# Designing a minibinder against a bacterial helix-turn-helix regulator

The target is a bacterial helix-turn-helix transcriptional regulator.

Target sequence: MRTEPVLPKRFLRACVLLLLREQPSHGYELLERLATFGYERSDPGGLYRTLRGLEQEGLVDSAWEPSRTGPERRIYQVTRAGTEELHRQARELASVQAGLDVFLSRYGEFAALRGDAGSSPSPSPSRTSSRRS

Starting binder: PLSLEEQRRLLREFIRRLRAAAAGPPPPPPPLSPGEAAMFDYIMNRLYDKLGPEAFDEMMDELSQ

This is the structural model for those sequences.
Amino acid sequence: MRTEPVLPKRFLRACVLLLLREQPSHGYELLERLATFGYERSDPGGLYRTLRGLEQEGLVDSAWEPSRTGPERRIYQVTRAGTEELHRQARELASVQAGLDVFLSRYGEFAALRGDAGSSPSPSPSRTSSRRS
Amino acid sequence: PLSLEEQRRLLREFIRRLRAAAAGPPPPPPPLSPGEAAMFDYIMNRLYDKLGPEAFDEMMDELSQ
């Protein structure tokens, strides 16, 4: 599965920071919450390594807490530095998105010329969408 | 507290169940119970602390086969 990743590993870091900014969490809860980003087969080892790496970088804090259902659990939360990094990551993702839009538009023109219609043609009533979509 | 060998065995089982829950054709098994989730979280964090990142990665790769 990981031999053809759809999303880069840096996206996992950004998602973790975002989710922790929304609400402090245990690692297992994050594993479940990551499904909303399309991580159908999450890598638990990768997630915990990412959490601990972010902690070592000062972007996340954690502490052991008592648990009602078992042993102590480690709760993670984002730091001020982590929030600043989250904002930086969001700006970078916006730039990547713009580049992806250009790529898909150019690919869509290529695919339309060869009859391999993709999702790039807009359903808009403009003349562009009436050509070959 | 559980020995390292018992921790490895539990993690292997938990990881197998998480991967099976994400998998296709038969209905996926249920996720971990709250008690199991707590034990999984505890073991993952303790193993990282004990092993460090490199050995932790090796163990995760081995347990995910």

All structures and binding outcomes here are computed predictions, not measurements.

1. Q: With lysine in place of Ala37, is the binder predicted to hold onto the target as well as before?
A: Yes, about as well. In the binder's second helix, alanine rests against target Tyr28. Lysine keeps that contact and adds a salt bridge to target Glu32, while binder Asp41 loses a hydrogen bond to the backbone of target Gly27. A salt bridge may earn little when water competes for both charges. The starting design stays.

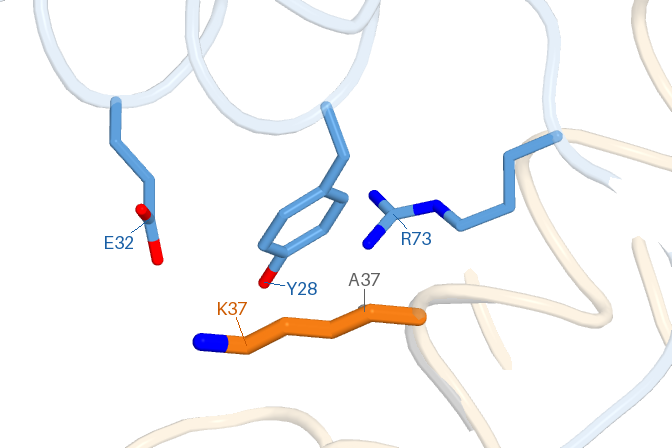
Lysine in place of Ala37, with the old side chain gray, the new one orange, and target Tyr28, Glu32 and Arg73 blue. Each close-up shows one of several predicted models, with close polar atoms joined by dashes; some don't hold up in repeat predictions, and the text doesn't count them.

2. Q: Is phenylalanine in place of Leu32 something I'd regret ordering?
A: No, it improves predicted binding. This binder loop residue lies against target Tyr28 either way, but phenylalanine also makes a hydrogen bond to it through the backbone. An aromatic ring may settle the loop better beside the tyrosine. The change is carried forward.

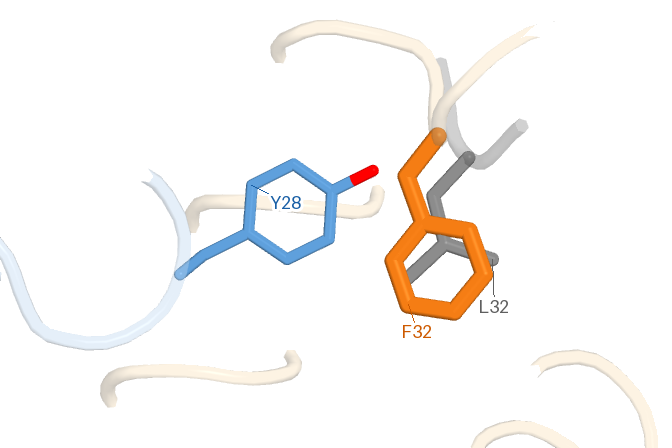
Phenylalanine in place of Leu32, beside target Tyr28.

3. Q: I'm worried that lysine in place of Ala37 and aspartate in place of Asn45 might wreck binding. Should I be?
A: Yes, binding is predicted to worsen. Lysine again pairs with target Glu32. Further along the second helix, aspartate keeps asparagine's contacts with target Trp64, Arg74 and Tyr76, but both it and binder Phe40 lose their packing against target Tyr48. Since lysine alone makes little difference in step 1, suspicion falls on the aspartate. Neither change is kept.

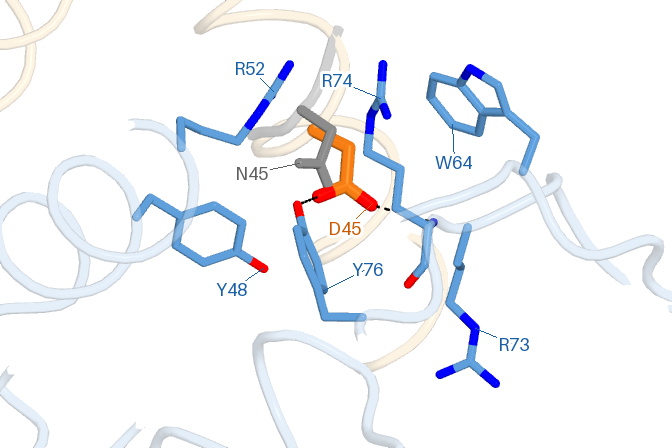
Aspartate in place of Asn45, with target Tyr48, Arg52, Trp64, Arg74 and Tyr76.

4. Q: With glutamate in place of Ala22 and threonine in place of Ser33, does the modelled binder still hold on as well?
A: Yes, and the prediction is even better. In the first helix, alanine merely touches target Arg41, whereas glutamate forms a salt bridge with it, despite the like charge of target Glu40 nearby. Binder loop position 33 has no lasting contact before or after. The salt bridge is a plausible cause, though the changes are not tested separately. Both are kept.

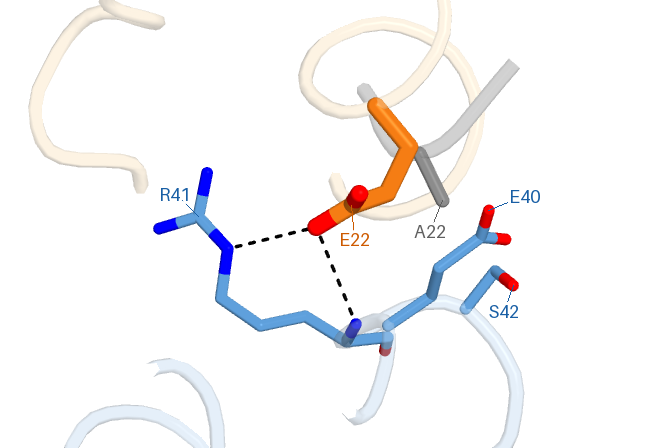
Glutamate in place of Ala22, with target Glu40, Arg41 and Ser42.

5. Q: Would I regret ordering arginine in place of Glu22 together with valine in place of Pro53?
A: Probably; predicted binding gets much worse. Arginine trades the salt bridge with target Arg41 for one with Glu40 and also touches Ser42. In the third helix, valine meets target Arg49 just as proline does. The new charge pairing may be a poor substitute, or proline may help shape the binder, and this step cannot tell us which. Both changes are dropped.

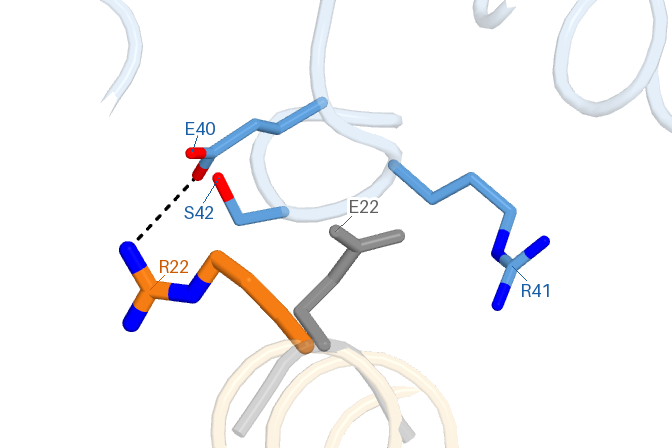
Arginine in place of Glu22, with target Glu40, Arg41 and Ser42.

6. Q: Should I worry about glutamate in place of Ala38 and aspartate in place of Asn45?
A: Yes, binding is expected to weaken. In the second helix, glutamate touches target Arg73 as alanine does, without forming a salt bridge. As in step 3, binder residues 45 and 40 both lose their packing against target Tyr48. That repetition suggests this partly aromatic site prefers a neutral amide to a charge, even with arginines close by. The best design so far stands.

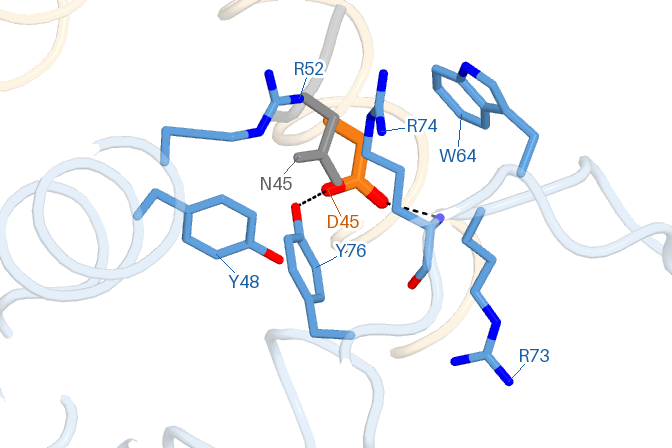
Aspartate in place of Asn45, among target Tyr48, Trp64, Arg73, Arg74 and Tyr76.

7. Q: Is the variant with alanine in place of Pro30 expected to hold on as well as before?
A: No, it is predicted to hold on less well. Neither residue makes a lasting contact with the target from this loop, so the contacts do not explain the loss. Proline restricts the backbone, and removing it may leave the loop too flexible. Proline stays.

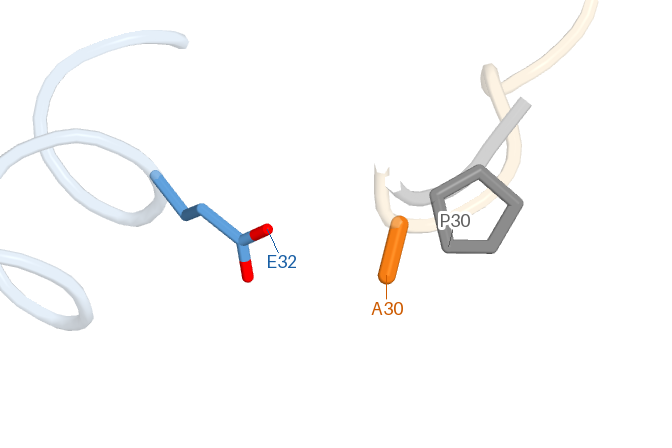
Alanine in place of Pro30, with target Glu32.

8. Q: Would I regret a design with isoleucine in place of Leu18, tryptophan in place of Asp49 and glutamate in place of Asp57?
A: Probably; computed binding falls sharply. In the first helix, isoleucine leaves leucine's partners, target Leu31 and Pro44, for Arg41. In the second, tryptophan lies against target Arg52 and Arg74 but cannot replace aspartate's salt bridge to Arg52. In the third, glutamate preserves the bridge to target Arg49. Lost nonpolar packing and lost charge pairing could both contribute. None of the changes is kept.

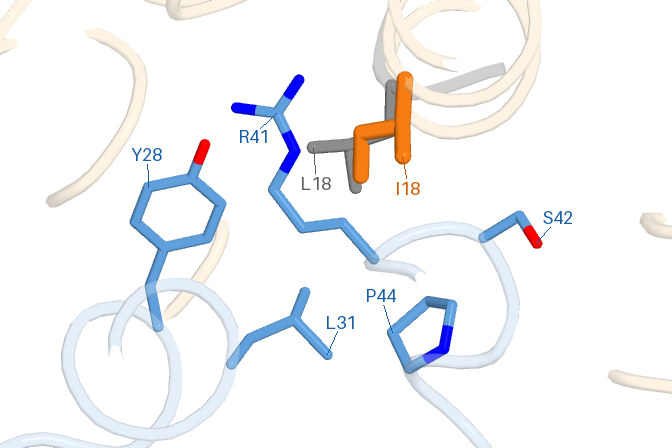
Isoleucine in place of Leu18, with target Tyr28, Leu31, Arg41 and Pro44.

9. Q: I'm worried that arginine in place of the binder's Tyr48 might wreck binding. Should I be?
A: Yes, binding is predicted to be far worse. This second-helix tyrosine lies against target Arg49 and Arg52. Arginine gains a salt bridge to target Glu55 and a hydrogen bond to Tyr76, but leaves Arg49 and brings positive charge near Arg74. Binder Asp49 also switches from target Arg52 to Arg74. Such an arginine-rich patch probably tolerates another positive charge poorly, whatever new bonds form. Tyrosine stays.

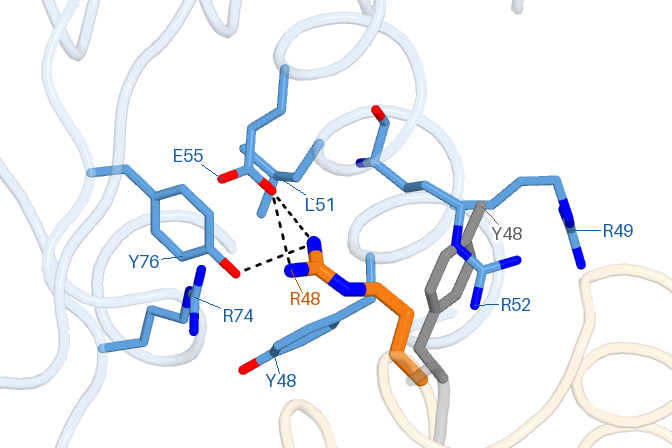
Arginine in place of binder Tyr48, with target Arg49, Arg52, Glu55, Arg74 and Tyr76.

10. Q: With arginine in place of Ala37 and arginine in place of Glu58, is the predicted hold as good as before?
A: Yes, it is predicted to be better still. Binder Arg37 rests on target Tyr28, as alanine does, while position 58 in the third helix has no persistent contact in either form. Nearby, binder Pro34 gains a backbone hydrogen bond to target Thr69, and binder Ala38 meets target Gly70. The second helix may sit better against that target loop, though neither arginine can be credited alone. Both are carried forward.

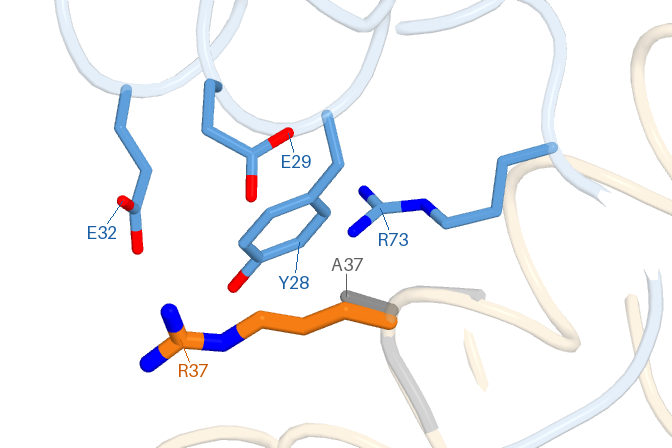
Arginine in place of Ala37, with target Tyr28, Glu29, Glu32 and Arg73.

11. Q: Is tryptophan in place of Asp41, along with glutamate in place of Asp49, an order I'd regret?
A: Probably; predicted binding gets much worse. From the second helix, Asp41 hydrogen-bonds to target Tyr48 and the backbone of target Tyr28, and forms a salt bridge with target Arg73. Tryptophan gives these up for broad packing, including against target Leu47 and Leu51, and a hydrogen bond to Tyr76. Binder Glu49 keeps the bridge to target Arg52. Bulk seems a poor exchange for well-placed polar bonds, although the glutamate may share the blame. Both are dropped.

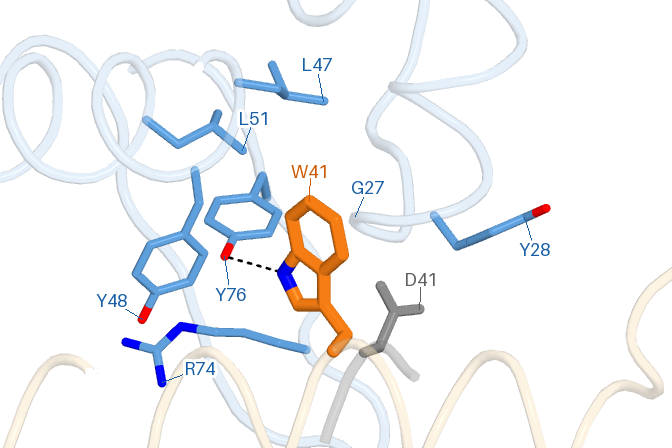
Tryptophan in place of Asp41, with target Tyr28, Leu47, Tyr48, Leu51 and Tyr76.

12. Q: Should I be worried about asparagine in place of Met60?
A: Yes, modelled binding weakens. Both side chains reach from the third helix to target Gly45. Glycine has no side chain, so a flexible, nonpolar methionine may cover that stretch of target helix better than a short polar amide. Methionine stays.

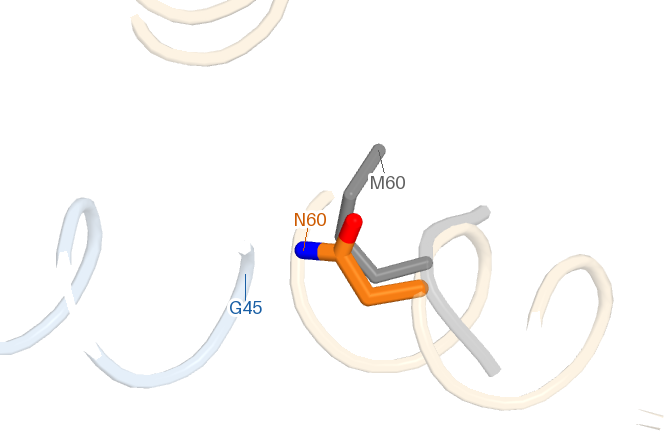
Asparagine in place of Met60, beside target Gly45.

13. Q: With tryptophan in place of Met44 and glutamate in place of Asp49, is the binder expected to hold on as well?
A: No, its predicted hold is far weaker. Before the changes, these second-helix residues do different jobs: Met44 fits against target Pro44 and Tyr48, and Asp49 pairs with target Arg52. The variant cannot be placed reliably on the target, so its contacts are unknown. Tryptophan may be too large for methionine's space, but glutamate is not cleared either. The best design so far is unchanged.

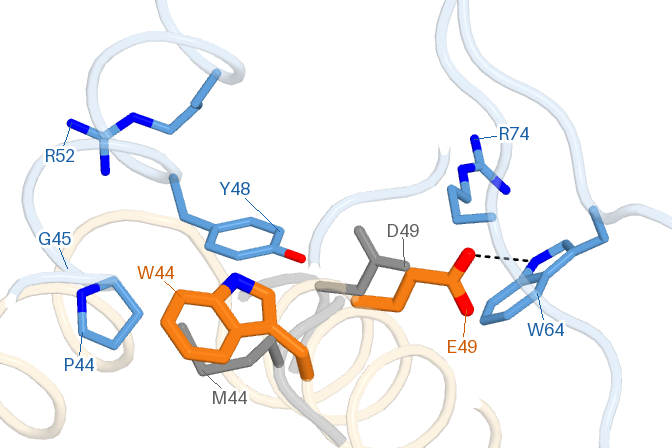
Tryptophan in place of Met44 and glutamate in place of Asp49, with target Pro44, Gly45, Tyr48 and Arg52.

14. Q: Would I regret ordering glutamine in place of Glu22 and glycine in place of Met39?
A: Probably; predicted binding drops a long way. Neutral glutamine loses the salt bridge to target Arg41 and only grazes that loop. Glycine gives up most of methionine's contact with target Pro71, and may also destabilize the binder's second helix. Either loss could matter, and neither change is kept.

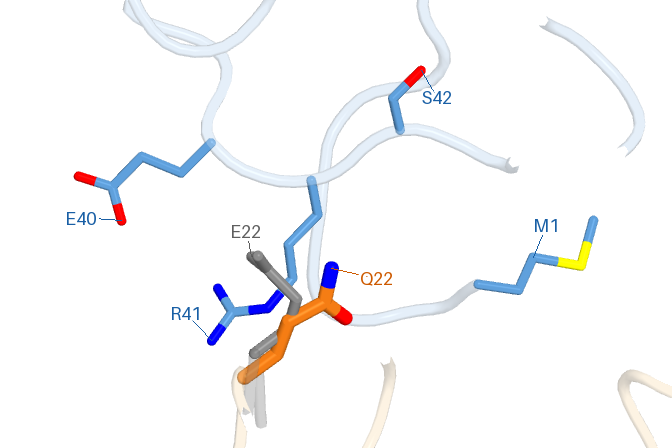
Glutamine in place of Glu22, with target Glu40, Arg41 and Ser42.

15. Q: I'm uneasy about glutamate in place of Arg19, aspartate in place of Phe40 and asparagine in place of Asp41. Should I be?
A: Yes, binding is predicted to be far worse, and the binder sits differently on the target. Position 19 in the first helix loses its faint contact with target Ser42. Aspartate retains none of phenylalanine's packing against target Tyr28, Pro44 and Tyr48. Asparagine loses the polar bonds of binder Asp41 and only brushes target Arg74. Removing neighboring nonpolar and polar anchors together plausibly unseats the second helix. All are discarded.

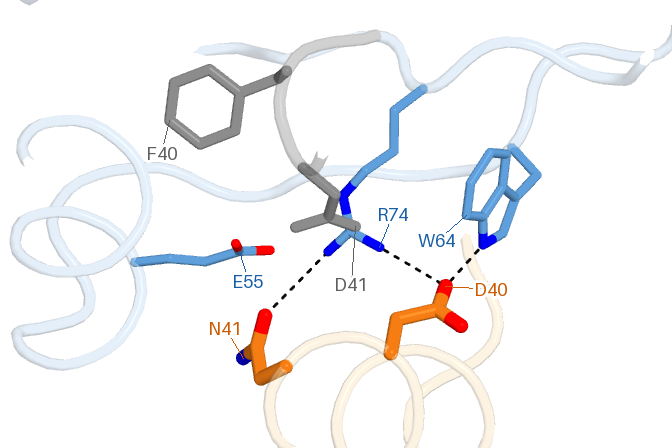
Asparagine in place of Asp41 and aspartate in place of Phe40, with the old binder overlaid on the new pose beside target Glu55, Trp64 and Arg74.

16. Q: With methionine in place of Leu2, glutamate in place of Arg9 and glutamate in place of Pro25, does the modelled binder hold on as well?
A: Yes, and it is predicted to do even better. Binder positions 2 and 25 lie in loops and position 9 in the first helix, and none keeps contact with the target before or after. Binder Arg19 now settles against target Ser42, but the contacts hardly explain the gain. A more negative binder might suit this arginine-rich surface. All are carried forward.

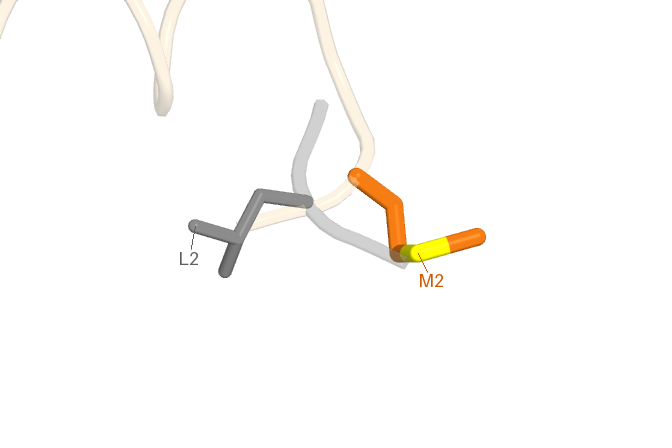
Methionine in place of Leu2, with no target residue near enough to draw.

17. Q: Is valine in place of Arg19, with serine in place of Phe56, something I'd regret ordering?
A: Probably; computed binding gets far worse. Valine still touches target Ser42, but serine in the third helix loses phenylalanine's contact with target Gly45. The large ring may both cover the target helix and support the binder's fold, though its effect is not separated from the valine's. Neither change is kept.

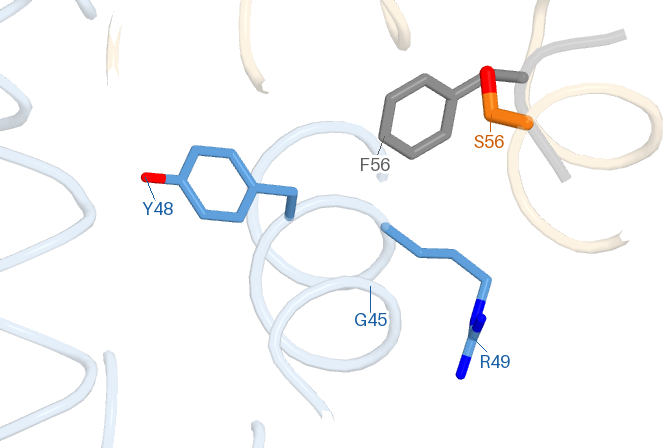
Serine in place of Phe56, with target Gly45, Tyr48 and Arg49.

The best design overall comes from step 16 and is predicted to bind far better than the start. It carries Met2, Glu9, Glu22, Glu25, Phe32, Thr33, Arg37 and Arg58.

Final binder: PMSLEEQRELLREFIRRLRAAEAGEPPPPPPFTPGERAMFDYIMNRLYDKLGPEAFDRMMDELSQ

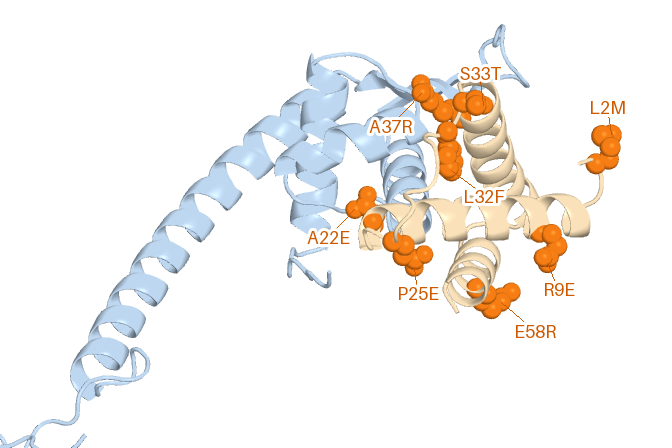
The final complex, with the target pale blue, the binder pale orange and the side chains that differ from the start as orange spheres.

So what does this target want from a binder? The predictions favor a second helix that combines nonpolar packing with precise polar bonds. Binder Phe40 and Met44 cover target Pro44 and Tyr48, while binder Met39 and Tyr42 meet target Pro71. A small acid at binder position 41 bonds to target Tyr28, Tyr48 and Arg73, and a neutral amide at 45 fits beside target Trp64 and Tyr76. Binder Tyr48, Asp49 and Asp57 offer an aromatic ring and negative charges to the patch formed by target Arg49 and Arg52.

Around that center, the favored designs have an aromatic residue at 32 against target Tyr28, an acid at 22 facing target Arg41, proline at 30, and large nonpolar residues at 56 and 60 over target Gly45.

The predictions argue against a positive charge at binder position 48, a short polar residue at 60 and the loss of Pro30. With less certainty, because these changes come in combinations, they also disfavor tryptophan at 41, 44 or 49, an acid at 40 or 45, and very small residues at 39 or 56. An added salt bridge is no guarantee of better predicted binding, especially when existing packing is lost along the way.